# Substitutions in a minibinder against an Alcaligenaceae N-acetyltransferase

A tryptophan in a loop marks the site considered here, on an N-acetyltransferase from Alcaligenaceae. Nearby lie a strand and helices bearing both nonpolar and charged side chains. The binder is a 69-residue miniprotein with a short N-terminal strand and three helices.

Target sequence: MLFTDDSVIGPWVCERVGGIWPQGRGKAIGRIRDGRIVGGILYEDFNGANVMCHIAGDGPHWLNKEFLWAIFHYPFEYLKATRMTAPVASVNGPCRKFVEHLGFVEECAMKDAHPQGDIIIYRMLATDCRWLELKNGKR

Starting binder: QNSFSESFADLFEAAIDIMDYIVENGSSENPEEYNEKLEELRDKLIRKAMKRGMSEEEAEEYFRDLMED

In silico complex, binder last:
């Protein structure tokens, strides 16, 4: 099920992506399965156009149709963002392949911005997001 | 840096392919063809899940969980 307590999900995501969670940092959406957090997305630095996002998953069950729907509907339909930005470590090949498969496009590299290499900046424009056609089909 | 298991990367890709098919064909005029293709993608997901150590029962539950609204 979806879980939207920022004070629970935010730290959970930050712990896994290597970030620091200051109190009240941003918004988070999590997925809980069998009483355990299996996935989360952290949104931060929304400026009226762009929102930054970070995703973490634990095991194979972090992603489903409901969570995929929420990941893109919250920023594009609720926040009315024009784009999402996903920073990914250059050495994290599996994550880069996955976000590209979702439809994120490489925009630039921040040279030496990661302890093990570069940060690759991926973008998803609202106008290019195919997941907005995905239905929350509980009806 | 995002954090999820590299050993499941192929599984996540197969899961997204199912979601893509649903998005692209949710208004299909041929429901029999739609269901046949969806079942084909489901079988591919099941095979990948089993290669990653799931039993057939666990892989079927994985698919049901993936499709849960």
């Amino acid at each position: 099920m979806l879980f939207t307590d920022d004070s629970v999900i935010g730290p959970w995501v930050c712990e896994r992506v290597g970030g620091i969670w200051p109190q009240g940092r941003g918004k988070a959406i999590g997925r809980i399965r069998d009483g355990r957090i299996v996935g989360g997305i952290l949104y931060e630095d929304f400026n009226g156009a762009n929102v930054m996002c970070h995703i973490a998953g634990d095991g194979p069950h972090w992603l489903n149709k409901e969570f995929l729907w929420a990941i893109f509907h919250y920023p594009f339909e609720y926040l009315k963002a024009t784009r999402m930005t996903a920073p990914v470590a250059s050495v994290n090949g599996p994550c880069r392949k996955f976000v590209e498969h979702l439809g994120f496009v490489e925009e630039c590299a921040m040279k030496d911005a990661h302890p093990q290499g570069d940060i690759i900046i991926y973008r998803m424009l609202a106008t290019d997001c195919r997941w907005l056609e995905l239905k929350n089909g509980k009806r | 840096q995002n954090s999820f298991s590299e050993s499941f990367a192929d599984l996540f890709e197969a899961a997204i392919d199912i979601m893509d098919y649903i998005v692209e064909n949710g208004s299909s005029e041929n429901p029999e063809e739609y269901n046949e293709k969806l079942e084909e993608l489901r079988d591919k997901l099941i095979r990948k899940a089993m290669k990653r150590g799931m039993s057939e029962e666990e892989a079927e539950e994985y698919f049901r969980d993936l499709m849960e609204d």

Every structure and verdict below comes from computation, and nothing has been measured. Each round alters the incumbent, meaning the best design so far. Residues belong to the binder unless assigned to the target.

1. Q: Strand residue Q1 only grazes target V17, P87 and H114, while V23 in helix 1 rests against target W131, E133 and L134. Do Q1S and V23A improve modelled complementarity at the interface?

A: No, predicted binding is essentially unchanged, and the starting design stays. S1 makes backbone hydrogen bonds to target H54 and P87, but A23 reaches only target L134. A gain on the strand may offset a loss on the helix.

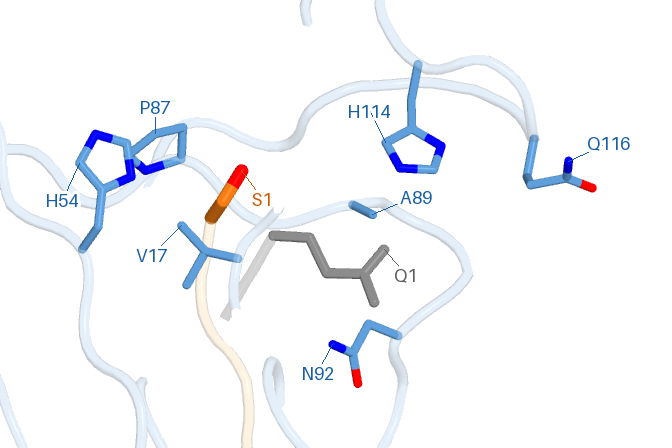
Q1S near target V17, H54 and P87, with the old side chain gray, the new one orange and target residues blue. Throughout, dashed lines are the polar contacts of just the one model drawn; the description keeps to bonds found in a majority of the models.

2. Q: Q1 has little contact, and loop residue E68 merely brushes target R31, N64, K65 and E66. Is the Q1S, E68S variant predicted to bind more strongly?

A: Yes, it is predicted to bind more strongly and becomes the incumbent. S1 hydrogen-bonds to target V17, H54 and P87, and S68 to target N64 and E66. Small serines may let both ends of the chain settle closer, though their shares cannot be separated.

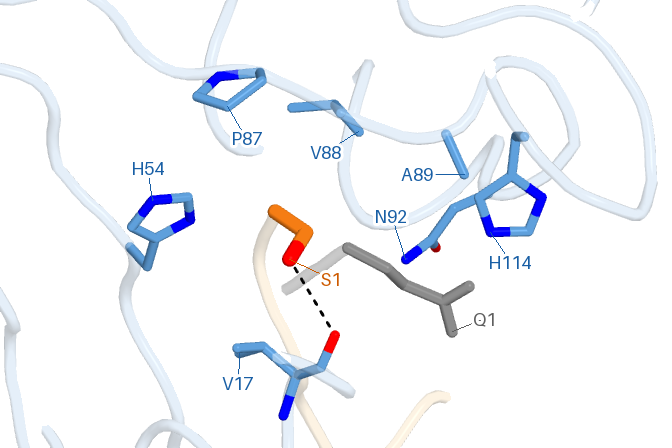
Q1S beside target V17, H54, P87 and V88.

3. Q: Strand residue N2 hydrogen-bonds to the backbone of target I55 and lies against target I55 and C95. Comment on whether N2V favours or disfavours predicted binding.

A: It favours predicted binding and is carried forward. V2 keeps contact with target C95, and S1 now pairs with the backbone of target I55. Valine's preference for strands and nonpolar surroundings probably outweighs the lost side-chain bond.

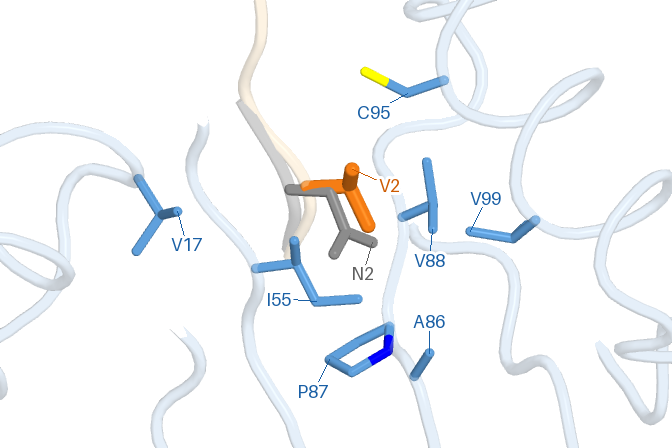
N2V among target I55, V88, C95 and V99.

4. Q: S1 bonds through its backbone to target H54, I55 and P87, and D65 in helix 3 forms salt bridges with target R31 and R33. Do S1V and D65Q improve the modelled fit?

A: No, predicted binding worsens sharply, and both are dropped. V1 adds backbone pairing with target C53, whereas Q65 manages only a hydrogen bond to target R33. Losing the charge beside the arginines is the likelier cause, though it is not isolated.

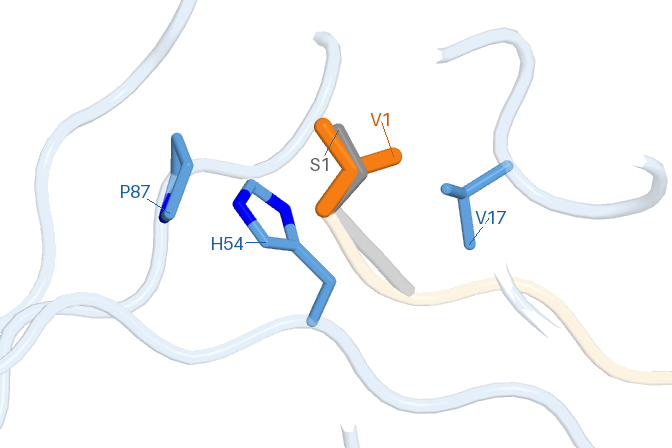
S1V with target V17, H54 and P87.

5. Q: Loop residue F8 covers target G59 and P60, and M19 in helix 1 meets target K65, L68 and W131. Is the F8V, M19E variant predicted to bind more strongly?

A: No, its computed binding is far weaker, so the incumbent stays. V8 loses target G59. E19 keeps methionine's neighbours and bonds to the backbone of target K65, but brings a charge against nonpolar side chains. Either change could be costly.

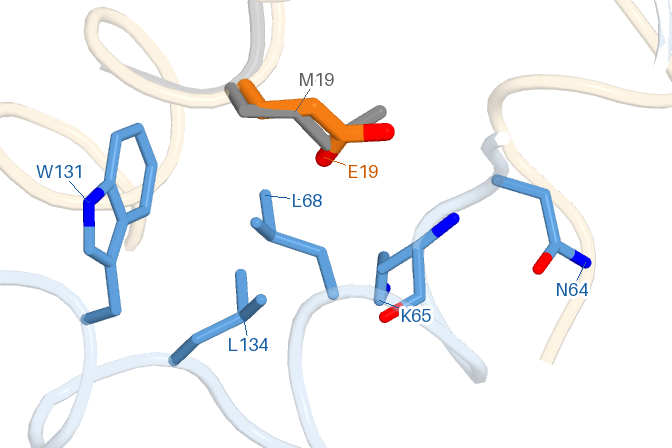
M19E near target K65, L68 and W131.

6. Q: L11 in helix 1 has no lasting target contact, and L66 in helix 3 pairs backbones with target K65. Comment on whether L11I with L66Q favours or disfavours predicted binding.

A: The pair strongly disfavours it and is discarded. I11 stays off the target. Q66 adds a hydrogen bond to the backbone of target L63, but S68 loses its bonds to target N64. A disturbed tail or poorer internal packing may be responsible.

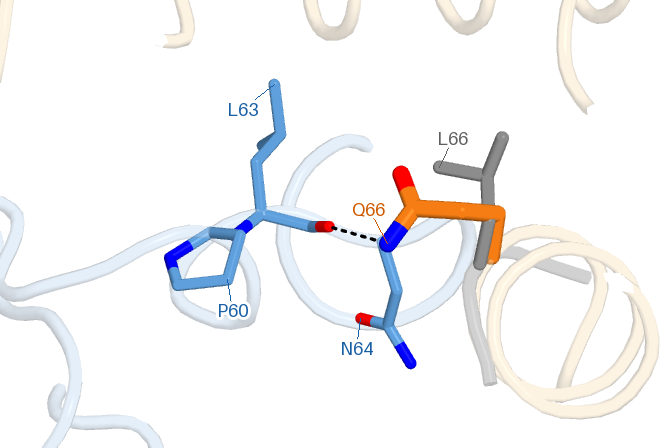
L66Q beside target P60, L63 and N64.

7. Q: Loop residue E6 leans on target P94, while terminal D69 forms a salt bridge with target K65 and a hydrogen bond to target G137. Do E6K and D69N improve modelled complementarity?

A: No, expected binding is about the same, and neither is kept. K6 still meets target P94, while N69 largely lets go. The terminal salt bridge may be worth little, as is common where water competes for the charges.

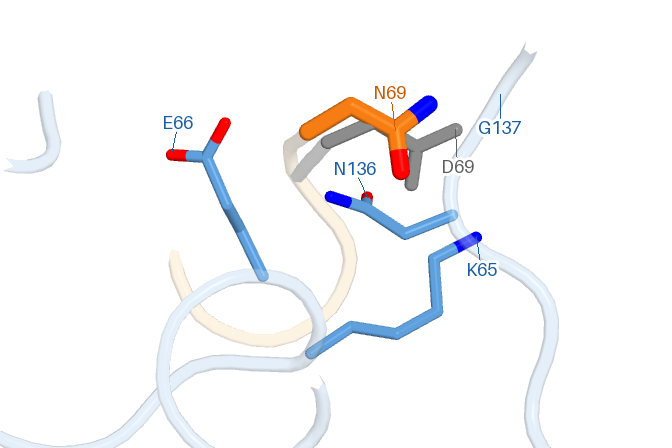
D69N near target K65, E66, N136 and G137.

8. Q: On helix 1, I16 contacts target L63, H101, L102 and W131, and M19 contacts target K65, L68 and W131. Is the I16L, M19L variant predicted to bind more strongly?

A: Yes, modelled binding strengthens, and both leucines join the incumbent. L16 exchanges target W131 for target F98, and L19 retains target K65 and W131. Elsewhere, V2 reaches target V99 and F4 reaches target W62. Both positions remain nonpolar, so the pair's gain probably comes from shape.

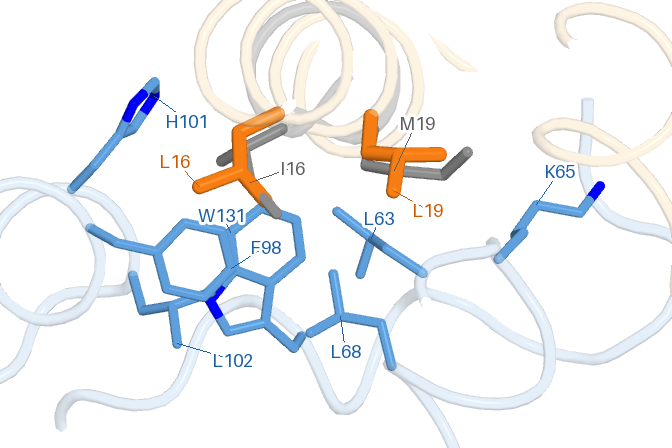
I16L and M19L among target L63, K65, F98, L102 and W131.

9. Q: I22 in helix 1 touches target R139, the last residue of that chain. Comment on whether I22V favours or disfavours predicted binding.

A: It does neither, and I22 stays. The shorter valine loses target R139 and only skims target L134. Contact with a presumably mobile chain end seems to contribute little.

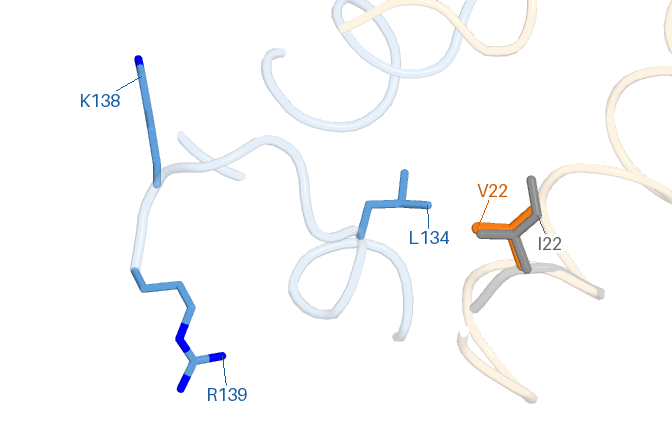
I22V near target L134, K138 and R139.

10. Q: Strand residue S3 hydrogen-bonds to the backbone of target R16 and pairs backbones with target I55 and G57. Loop residue S27 grazes target K138. Do S3A and S27K improve the modelled fit?

A: No, predicted binding hardly moves, and the incumbent stands. A3 loses the bond to target R16 but preserves the pairing, and K27 finds no stable partner. At position 3, the backbone appears to matter more than the hydroxyl.

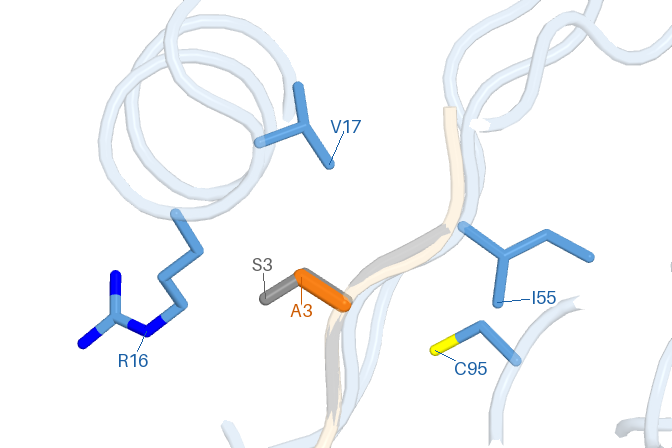
S3A beside target R16, V17 and I55.

11. Q: E13 in helix 1 lies along target K97 and hydrogen-bonds to target H101, while Y34 in helix 2 scarcely reaches target R139. Is the E13L, Y34F variant predicted to bind more strongly?

A: No, it appears comparable in the model and is not adopted. L13 contacts target K97, F98 and H101, and F34 makes no persistent contact. D17 gains a hydrogen bond to target H101 as D20 loses one. Added nonpolar contact may roughly balance lost polar contact.

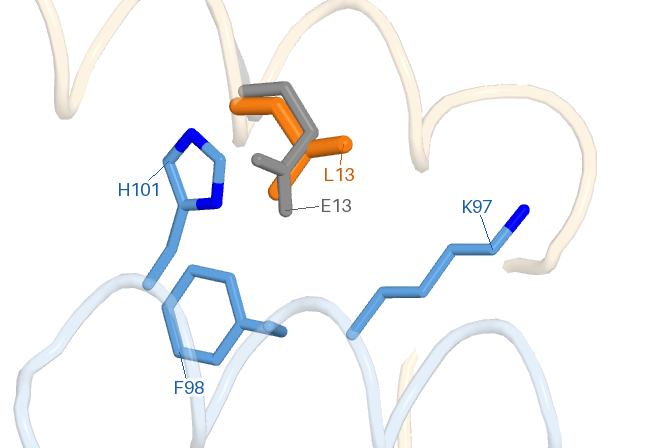
E13L with target K97, F98 and H101.

12. Q: The ring of F8 lies over target G59 and P60. Comment on whether F8Y favours or disfavours predicted binding.

A: It does neither, so F8 remains. Y8 covers the same residues. Aromatic rings stack well against proline, and the added hydroxyl seems neither to help nor to obstruct.

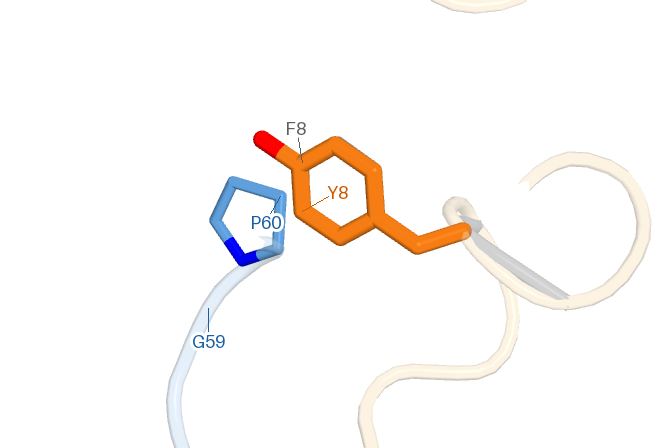
F8Y beside target G59 and P60.

13. Q: L19 sits against target K65 and W131, and D65 pairs its charge with target R31 and R33. Do L19Q and D65N improve modelled complementarity?

A: No, predicted binding becomes much worse, and the incumbent holds. Q19 places a polar amide by target L68 and W131, while N65 loses the salt bridges. This echoes rounds 4 and 5, suggesting that position 19 prefers a nonpolar residue and position 65 an acid, although neither is varied alone.

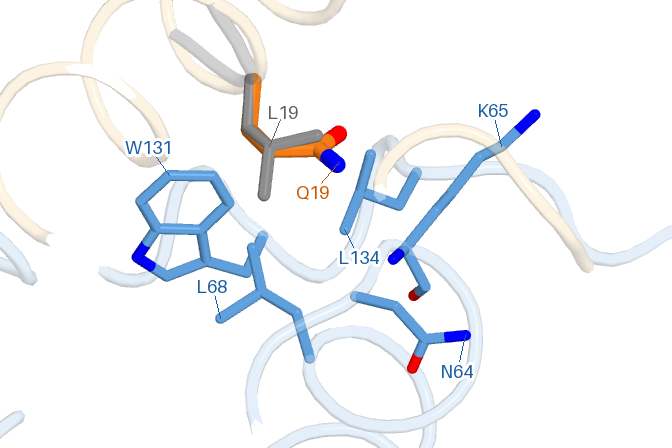
L19Q near target K65, L68 and W131.

14. Q: F12 in helix 1 nestles among target P60, W62 and F98, and L16 meets target L63, F98, H101 and L102. Is the F12D, L16M variant predicted to bind more strongly?

A: No, it is expected to bind far more weakly and is set aside. M16 keeps leucine's partners and adds target W131. D12 hydrogen-bonds to target W62 but gives up the ring's packing. A carboxylate in this hydrophobic patch is the more plausible culprit.

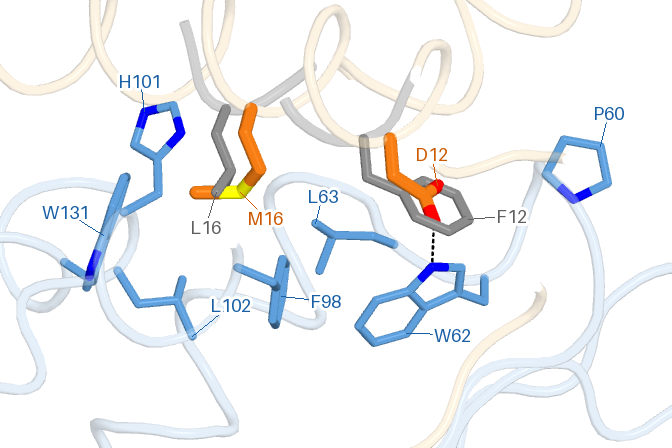
F12D and L16M among target P60, W62, L63, F98 and L102.

15. Q: F4, in the loop after the strand, touches target W62, P94, C95 and F98. Comment on whether F4N favours or disfavours predicted binding.

A: It disfavours predicted binding, and F4 is retained. N4 reaches only target W62, and E13 loses its contacts with target K97 and H101. The large ring probably spans a gap between the target's loop and helix that a small amide cannot fill.

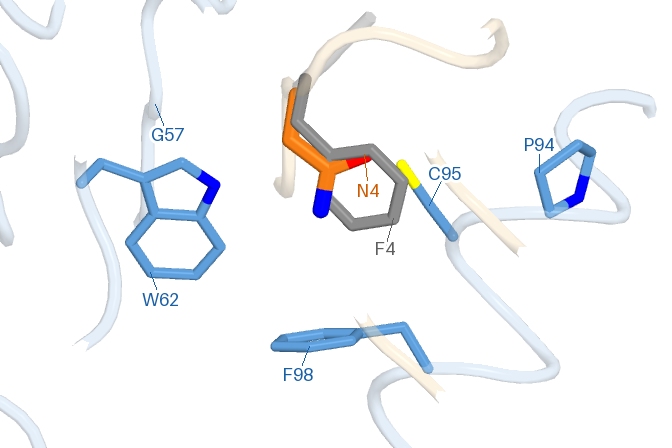
F4N among target W62, P94, C95 and F98.

16. Q: F8 rests on target G59 and P60, and L11 just brushes the same proline. Do F8K and L11H improve the modelled fit?

A: No, computed binding falls steeply, and neither is kept. K8 has no settled contact, H11 remains marginal, and L16 loses target L63 and L102, although S5 gains hydrogen bonds to target G57 and D58. Removing the ring probably hurts, and histidine may also unsettle the binder's own packing.

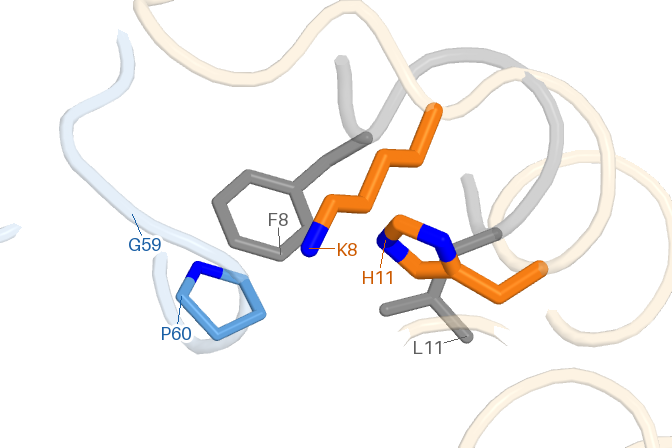
F8K and L11H near target G59 and P60.

17. Q: S1 pairs backbones with target I55 and P87, and V2 contacts target C95 and V99. Is the S1Q, V2N variant, which restores the starting residues there, predicted to bind more strongly?

A: No, it appears weaker in the model, and the incumbent stays. N2 regains its hydrogen bond to target I55 but lacks the contact with target V99, and Q1 loses the backbone pairing. As in round 3, a well-seated strand seems worth more than asparagine's side-chain bond.

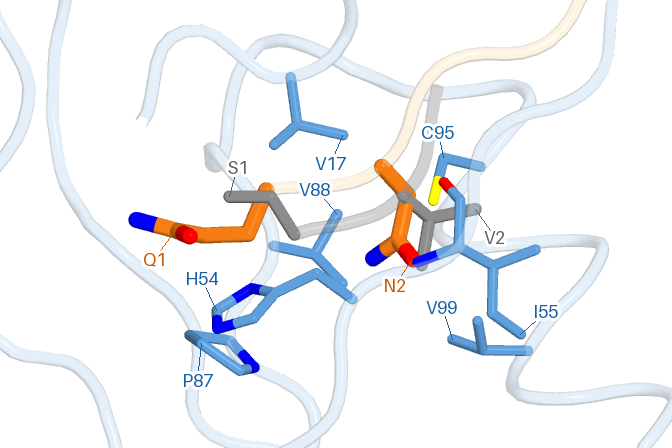
S1Q and V2N beside target H54, I55, P87, C95 and V99.

18. Q: S27 makes only glancing contact with target K138. Comment on whether S27K alone favours or disfavours predicted binding.

A: It does neither, leaving the incumbent in place. K27 does not engage the target consistently. This suggests that the level result in round 10 reflects tolerance of each substitution, with no hidden cancellation.

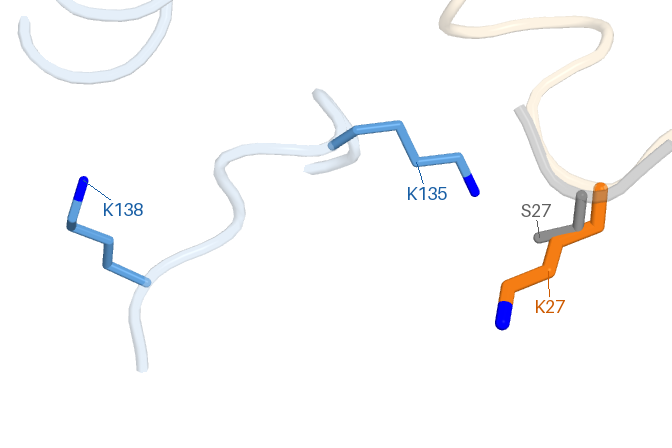
S27K near target K135 and K138.

The best design overall is the incumbent from round 8. It carries Q1S, N2V, I16L, M19L and E68S, has a confidently modelled interface, and is predicted to bind far better than the start.

Final binder: SVSFSESFADLFEAALDILDYIVENGSSENPEEYNEKLEELRDKLIRKAMKRGMSEEEAEEYFRDLMSD

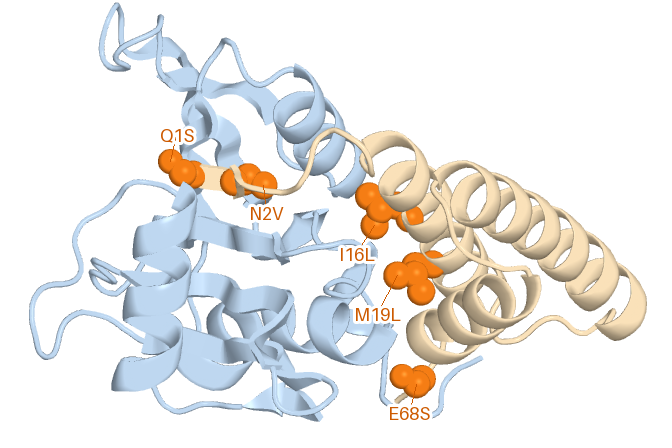
The final complex, with the target pale blue, the binder pale orange and side chains that differ from the start as orange spheres.

Against this target, the predictions favour an N-terminal strand that pairs with the backbone of target I55, G57 and P87. Serine suits position 1 and valine position 2, while position 3 accepts serine or alanine.

They also favour aromatic rings at positions 4, 8 and 12, around target P60, W62 and F98, with tyrosine serving as well as phenylalanine at 8. Leucines at 16 and 19 extend this nonpolar face toward target L102 and W131. Near the C-terminus, they point to an acid at 65 facing target R31 and R33, and a small polar residue at 68 beside target N64. The evidence is most direct for positions 2 and 4, since the other preferences rest largely on paired substitutions. Positions 6, 13, 22, 27, 34 and 69 tolerate the changes tried.

The predictions argue against replacing the rings with small or charged side chains, making position 19 polar, neutralising D65, or altering L11 and L66 together. In these models, a new hydrogen bond is seldom enough to repay the loss of a well-fitted nonpolar side chain.